The target was an ATP-binding cassette domain-containing protein from Thermoleophilia, possibly a single domain of the full protein.

Target sequence: MLRGVDLALRDGEVTALLGPSGSGKSSMLRLLNRLADPDSGRVAFRGEDVRSLDPLALRRRAALVPQLPAPLPGTVRENLLFGPRLAGRGEPEVVRCLARAGLGDEYEHRDAAALSVGEQQRVMLARALALSPEVLLLDEPTSALDEETRDGIERTLRELGLPMVLVTHDRGQATRLAGRVIELSEGRVAG

The binder was a 64-residue minibinder, starting from this sequence: EEDLSGEDVDKDYDKIFPKLVKIVKKALEISGLDPLVDVSKEDIKKDYTKDDLKKLVAVYKKNN

Backbone model:
Amino acid sequence: MLRGVDLALRDGEVTALLGPSGSGKSSMLRLLNRLADPDSGRVAFRGEDVRSLDPLALRRRAALVPQLPAPLPGTVRENLLFGPRLAGRGEPEVVRCLARAGLGDEYEHRDAAALSVGEQQRVMLARALALSPEVLLLDEPTSALDEETRDGIERTLRELGLPMVLVTHDRGQATRLAGRVIELSEGRVAG
Amino acid sequence: EEDLSGEDVDKDYDKIFPKLVKIVKKALEISGLDPLVDVSKEDIKKDYTKDDLKKLVAVYKKNN
Repeated sequence: MLRGVDLALRDGEVTALLGPSGSGKSSMLRLLNRLADPDSGRVAFRGEDVRSLDPLALRRRAALVPQLPAPLPGTVRENLLFGPRLAGRGEPEVVRCLARAGLGDEYEHRDAAALSVGEQQRVMLARALALSPEVLLLDEPTSALDEETRDGIERTLRELGLPMVLVTHDRGQATRLAGRVIELSEGRVAG
Repeated sequence: EEDLSGEDVDKDYDKIFPKLVKIVKKALEISGLDPLVDVSKEDIKKDYTKDDLKKLVAVYKKNN
């Protein structure tokens, strides 16, 4: 799956994985979460080769924001509490997670499924933040959004200050958000 | 093709359990939560409440 790819996930660094549909971008994000060995090259997380780490422990340090928002039935609050509970963690600061995702506290008790697509994507971001992740994994996070909504979410992402891996087919987005861009073709670094 | 509902989780849990592992895994994947938890047959009964399962079944049905 991953071939010839060397990744180092560093504090404060945004790395973009740029490529067309079918280039292995989503599969790469899931390999990072499982710490599967690439066929060649190596992946490091905070300076440690991922092959030397417990896969489950590492997966819990990263939080995934999916391409299409898929809120659970229930309130925004219930959505944010779901993951920490399954992971056996304490209750997150819901209002703070919402604020970091660009949502006011008035959203806490709103029905998540009734929100606009852009608002739902911000809820998915807030839900990821509720896990107190060390890195965000973003799977084409704005591809379903209009330009103005995309720009707002990109500003929100820049202000978070978290290391991120951004999967996108949009070169402009990669350039705007990332300090490093890795181009992929068939699960390989191109060029 | 899947005919499960939240009501099935409440009433027919033992009957639907063989399908439930696949459904939960897919629902977590759709929601972006699969990286955080591991799902096995043993874990579903131990770690997931019926309310959890009803929410995940709803996600699966809405997106399949």

The site on the target combined nonpolar side chains, including Leu72, Phe82, Leu86 and Leu131, with a proline-rich loop running through Pro69, Ala70, Pro71 and Pro73. Arginines such as Arg59, Arg60, Arg85 and Arg127 supplied positive charge. The binder approached with the end of its first helix, the loop that followed, and its third helix.

All structures and outcomes here came from computation, and no affinity was measured. Each trial was compared with the reference, meaning the best design up to that point, and every substitution was made in the binder.

Trial 1 made the substitution Leu56→Ile in the third helix, and the design ranked far worse. Leu56 had rested against the target's Phe82, whereas the variant could not be placed reliably on the target. Isoleucine has the same size as leucine but branches closer to the backbone, which may have spoiled the fit against the aromatic ring or strained the helix.

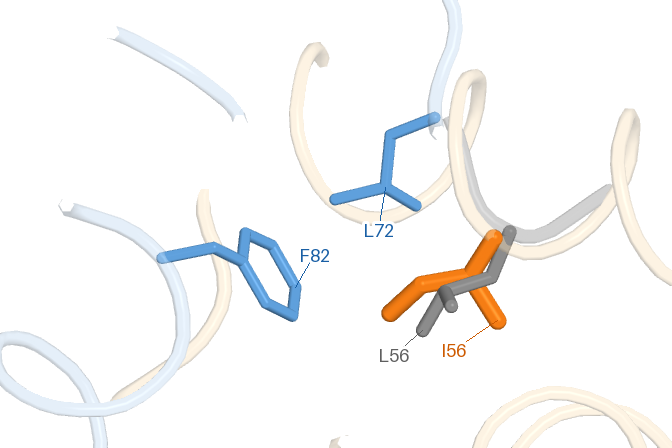
Leu56→Ile beside the target's Leu72 and Phe82, with the old side chain gray, the new one orange and target residues blue. The close-ups each come from a single predicted structure, whose polar contacts are dashed; the text goes by what most predictions agree on, which may be fewer bonds.

Trial 2 combined Ser31→Asp, at the end of the first helix, with Pro35→Phe in the loop, and predicted affinity was essentially unchanged. Ser31 had hydrogen-bonded to the backbone of the target's Ala70. Aspartate gave that up but met Leu72 and formed a salt bridge with Arg127, while the backbone hydrogen bond to Arg127 survived. Pro35 had touched the target's Asn33, and phenylalanine instead spread across Arg59, Arg60, Gly83, Ala87 and Leu131. Gains and losses may have cancelled, and the starting design remained the reference.

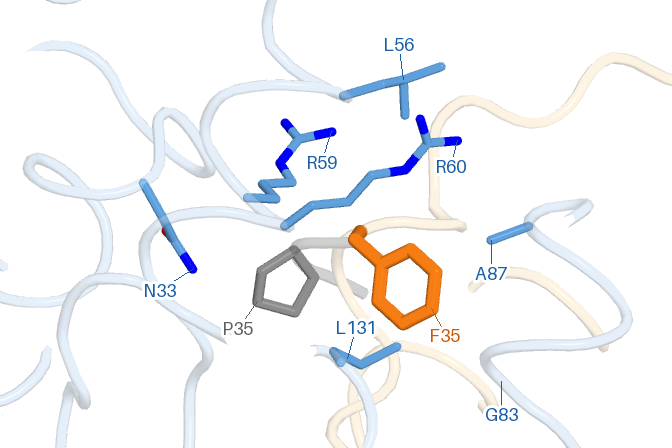
Pro35→Phe among the target's Asn33, Arg59, Arg60, Ala87 and Leu131.

With Glu29→Gly in trial 3, predicted affinity fell sharply. Glu29, in the first helix, had formed a salt bridge with the target's Arg30, and without it no dependable complex emerged. Glycine removes the charge, but it also makes the backbone more flexible, so a loosened helix may have mattered more than the missing ion pair.

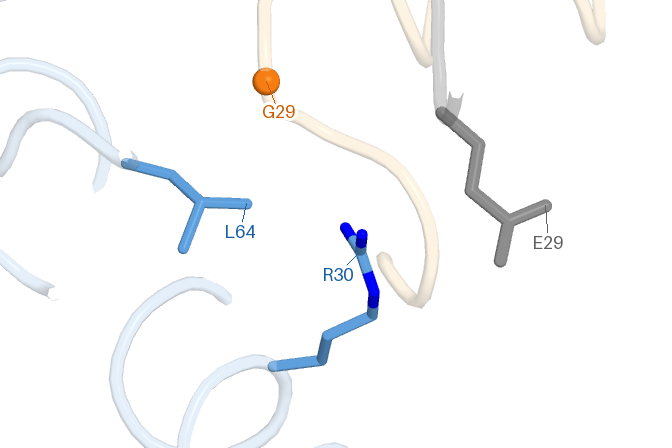
Glu29→Gly near the target's Arg30 and Leu64, with the variant overlaid on the reference pose.

Trial 4 paired Lys55→Leu with Leu56→Ile and ranked far worse. These third-helix residues had lain against the target's Pro73 and Phe82, respectively, and the variant's position on the target was uncertain. Since Leu56→Ile had done as much alone, the result said little about position 55.

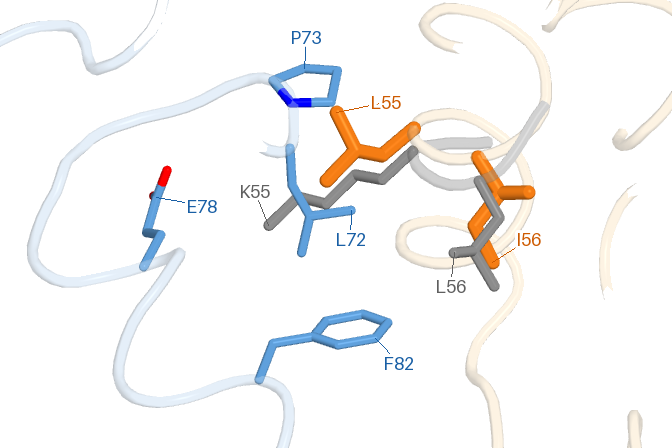
Lys55→Leu and Leu56→Ile, overlaid on the reference pose, near the target's Leu72, Pro73, Glu78 and Phe82.

In trial 5, Ile30→Leu in the first helix and Asp52→Asn in the third lowered predicted affinity. Position 30 only grazed the target with either side chain. Asp52 had both touched the target's Phe82 and formed a salt bridge with Arg85, and asparagine kept only the Phe82 contact. New contacts from the binder's Leu33 and Asp34 evidently did not compensate.

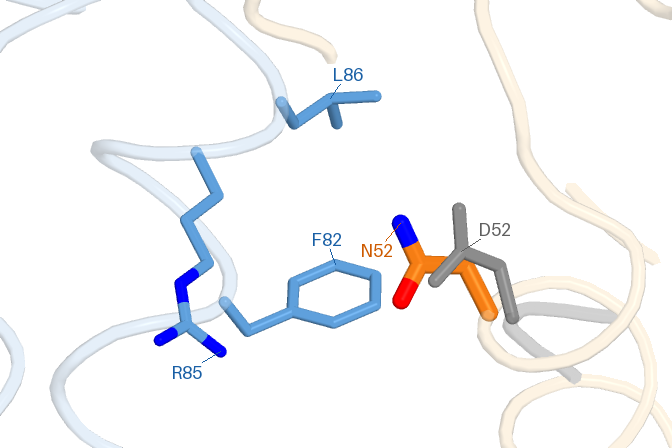
Asp52→Asn facing the target's Phe82, Arg85 and Leu86.

Trial 6 tested Asp52→Asn alone, and it too ranked worse. Again the contact with the target's Phe82 remained while the salt bridge to Arg85 disappeared. Asparagine is almost the same shape as aspartate but neutral, so the comparison pointed to the negative charge as the useful feature.

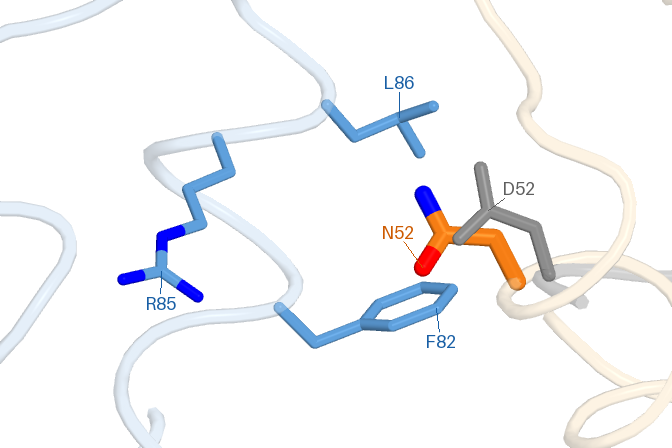
Asp52→Asn as a single substitution, with the target's Phe82, Arg85 and Leu86.

Trial 7 introduced Asp34→Thr in the loop and Asn63→Tyr near the end of the third helix, and predicted affinity rose. Threonine surrendered the aspartate's salt bridge with the target's Arg30 and found no steady replacement. Asn63 had made no lasting contact, but the larger tyrosine reached the target's Ala70. That added packing was a plausible source of the gain, although neither substitution was tested alone. Both were carried into the new reference.

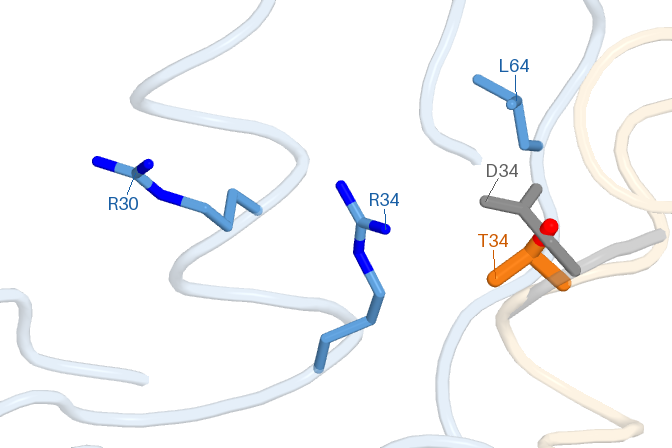
Asp34→Thr near the target's Arg30, Arg34 and Leu64.

Leu33→Ser, Asp52→Glu and Lys55→Arg came together in trial 8, which ranked far worse. In the reference, the loop residue Leu33 had packed against the target's Phe82 and Arg127, Asp52 had paired with Arg85, and Lys55 had covered Pro73. The variant had no trustworthy placement. The third-helix substitutions preserved charge while altering reach, whereas serine removed a nonpolar side chain. That made position 33 a reasonable suspect, though the effects could not be separated.

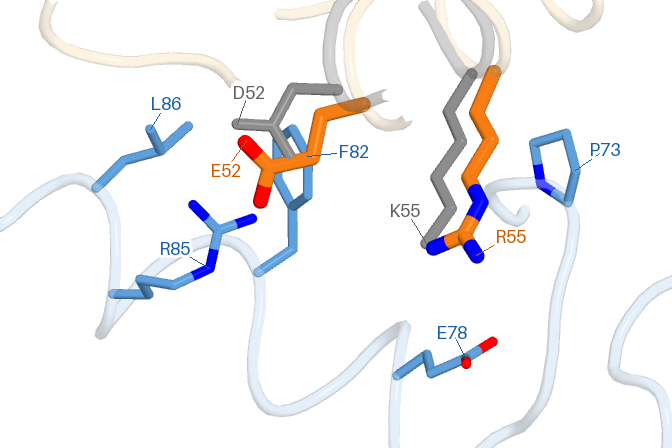
Asp52→Glu and Lys55→Arg, overlaid on the reference pose, near the target's Pro73, Glu78, Phe82 and Arg85.

Predicted affinity fell in trial 9, with Glu29→Ala and Val59→Ala. Glu29 had no steady target contact in this reference, and neither did alanine. In the third helix, Val59 had packed against the target's Leu72, which the shorter alanine only brushed. The binder shifted, its Ala58 leaving the target's Pro73 and its Tyr63 gaining a hydrogen bond to the backbone of Pro71. Poorer coverage of Leu72 was the likelier cause.

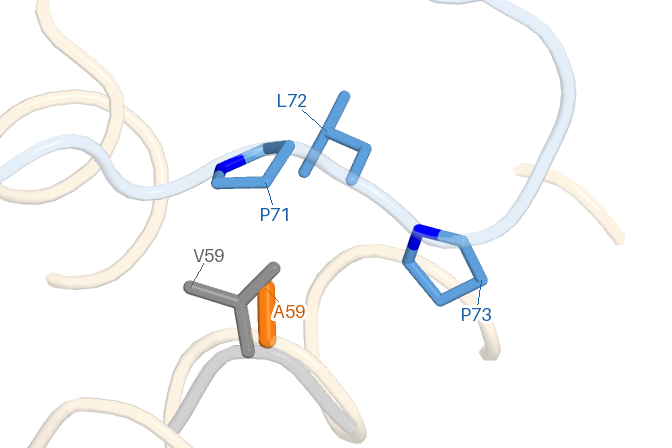
Val59→Ala beside the target's Pro71, Leu72 and Pro73.

Trial 10 made the single substitution Pro35→Arg and ranked better. In this reference, proline had only skimmed the target. Arginine lay along the target's Arg59, Arg60 and Leu131 and hydrogen-bonded to the backbones of Arg60 and Leu131. Nearby, the binder's Thr34 gained a hydrogen bond to the target's Asn33, and its Leu36 reached Leu86.

Arginine offers a long, partly nonpolar stem as well as hydrogen-bond donors, and these apparently outweighed the like charge of the target's nearby Arg89. Phenylalanine had reached this surface without a net gain, but it had been accompanied by Ser31→Asp. The Arg35 design became the reference.

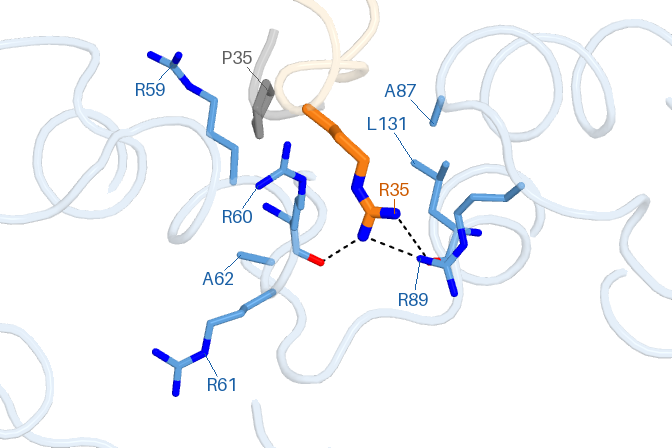
Pro35→Arg among the target's Arg59, Arg60, Arg89 and Leu131.

Trial 11 combined Glu29→Phe, Leu33→Val and Thr34→Glu, and predicted affinity dropped. Glu29, which in this reference again paired with the target's Arg30, traded that salt bridge for phenylalanine contacts with the target's Leu29 and Leu32. Val33 still reached Phe82 and Arg127, but Glu34 lost the hydrogen bond to the target's Asn33. The binder's Leu36 also came away from Leu86 and Ala87, suggesting a less well seated loop, although no single substitution could be blamed.

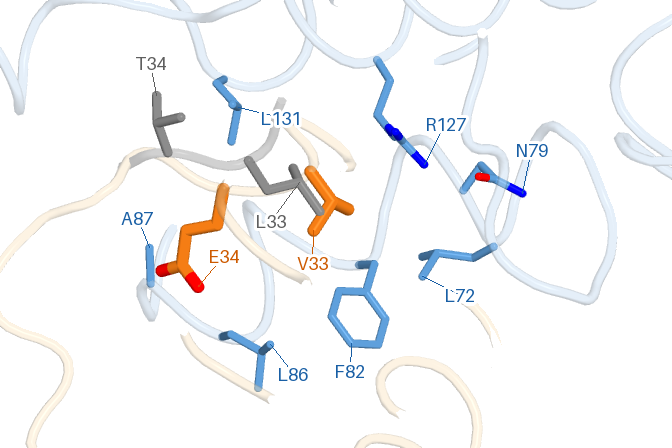
Leu33→Val and Thr34→Glu with the target's Phe82, Leu86, Ala87, Arg127 and Leu131.

For trial 12, Leu36→Trp, Asp52→Glu and Val59→Trp gave a far worse ranking. The original residues had met the target at Leu86 and Ala87, at Phe82 and Arg85, and at Leu72, respectively. No credible binding arrangement was found for the variant. The bulky tryptophans may have crowded surfaces suited to smaller side chains, but Asp52→Glu, shared with trial 8, could also have contributed.

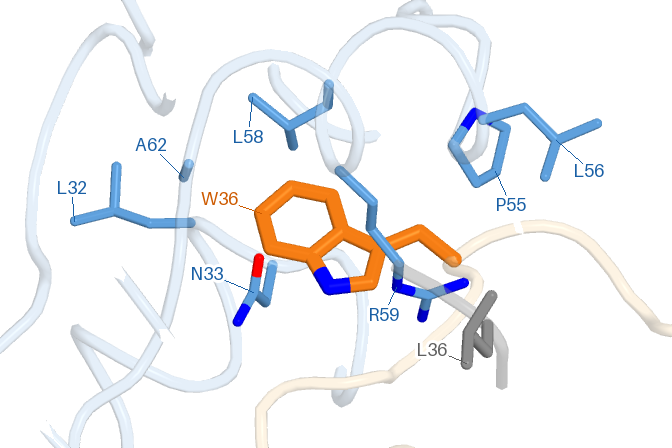
Leu36→Trp, overlaid on the reference pose, near the target's Leu32, Asn33, Leu56 and Arg59.

Trial 13 isolated Leu33→Val, and the design ranked worse. Leucine had spanned the target's Phe82 and Arg127, but this time the shorter valine reached only Arg127. The binder also lost the hydrogen bonds from Ser31 to Ala70 and from Thr34 to Asn33, along with the contact between Leu36 and Ala87. In both valine variants the neighbouring loop contacts suffered, which suggested that leucine helped position the whole segment.

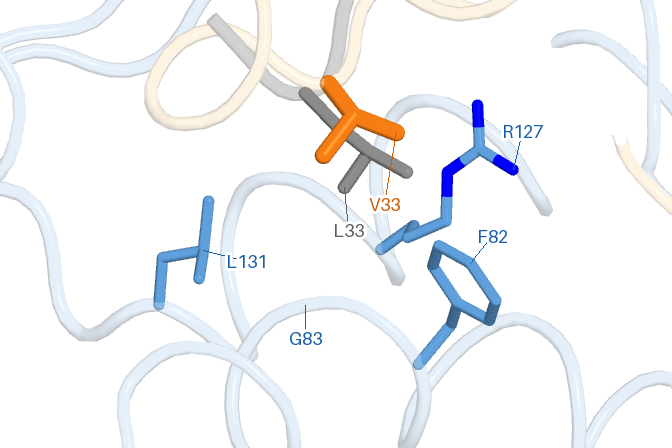
Leu33→Val with the target's Phe82, Gly83, Arg127 and Leu131.

In trial 14, Ser31→Thr, Arg35→Ile and Tyr63→His together raised predicted affinity. Thr31 kept the backbone hydrogen bond to the target's Arg127 but lost the bond to Ala70. Ile35 still packed against Arg60 and Leu131, giving up arginine's hydrogen bonds and its Arg59 contact while removing the positive charge near Arg89. His63 stayed against Ala70 and added a hydrogen bond to the backbone of Pro69. Relief of repulsion and the new bond were both plausible contributors, and all three substitutions entered the reference.

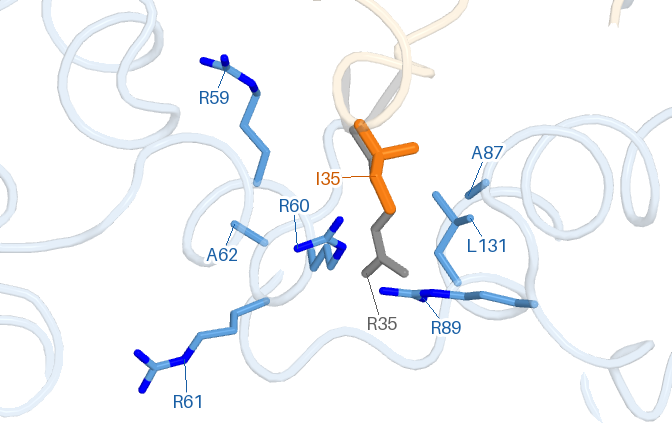
Arg35→Ile among the target's Arg59, Arg60, Arg89 and Leu131.

Trial 15 placed Leu28→Glu in the first helix, and predicted affinity fell steeply. Leu28 had made only glancing contact with the target's Phe82, and glutamate made no steady contact. Elsewhere, the binder's Leu36 left Ala87, and its Val59 moved from Leu72 to Ala70. The direct contact hardly explained so large a loss, so the charge may have disturbed the binder's own packing.

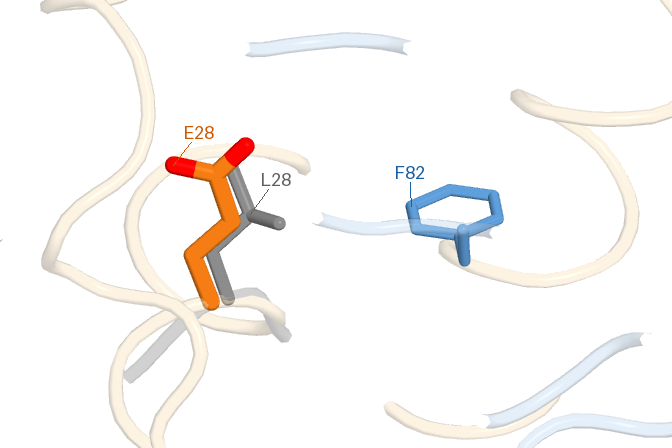
Leu28→Glu near the target's Phe82.

The best design overall came from trial 14. It carried Ser31→Thr, Asp34→Thr, Pro35→Ile and Asn63→His relative to the start, ranked far better than the start, and had a confidently predicted interface.

Final sequence: EEDLSGEDVDKDYDKIFPKLVKIVKKALEITGLTILVDVSKEDIKKDYTKDDLKKLVAVYKKHN

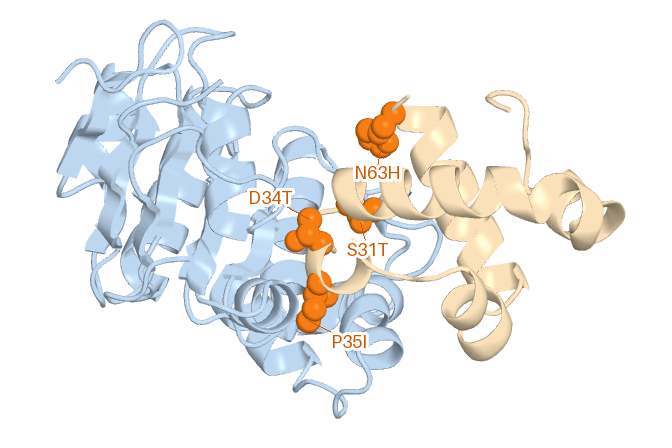
The final complex, with the target pale blue, the binder pale orange and the side chains that differ from the start as orange spheres.

The predictions favored a binder that covered the target's Phe82 with leucines at positions 33 and 56 and met Arg85 with aspartate at 52. Single substitutions supported each of these, as well as keeping Leu28 and avoiding glycine at helical position 29. With less direct evidence, they favored moderate nonpolar side chains at 36 and 59, against the target's Leu86 and Leu72.

Around that core, the preferred design had an uncharged side chain at 35 reaching the target's Arg60 and Leu131, threonine at 34 bonding to Asn33, and a ring at 63 lying on Ala70 and bonding to Pro69. The backbone at 31 held Arg127, while the binder's Asp38 and Lys55 paired with the target's Arg59 and Glu78. The changes to avoid were early-branching replacements for Leu33 or Leu56, loss of the charge at 52, added charge at 28 and, more tentatively, tryptophan at 36 or 59 and alanine at 59.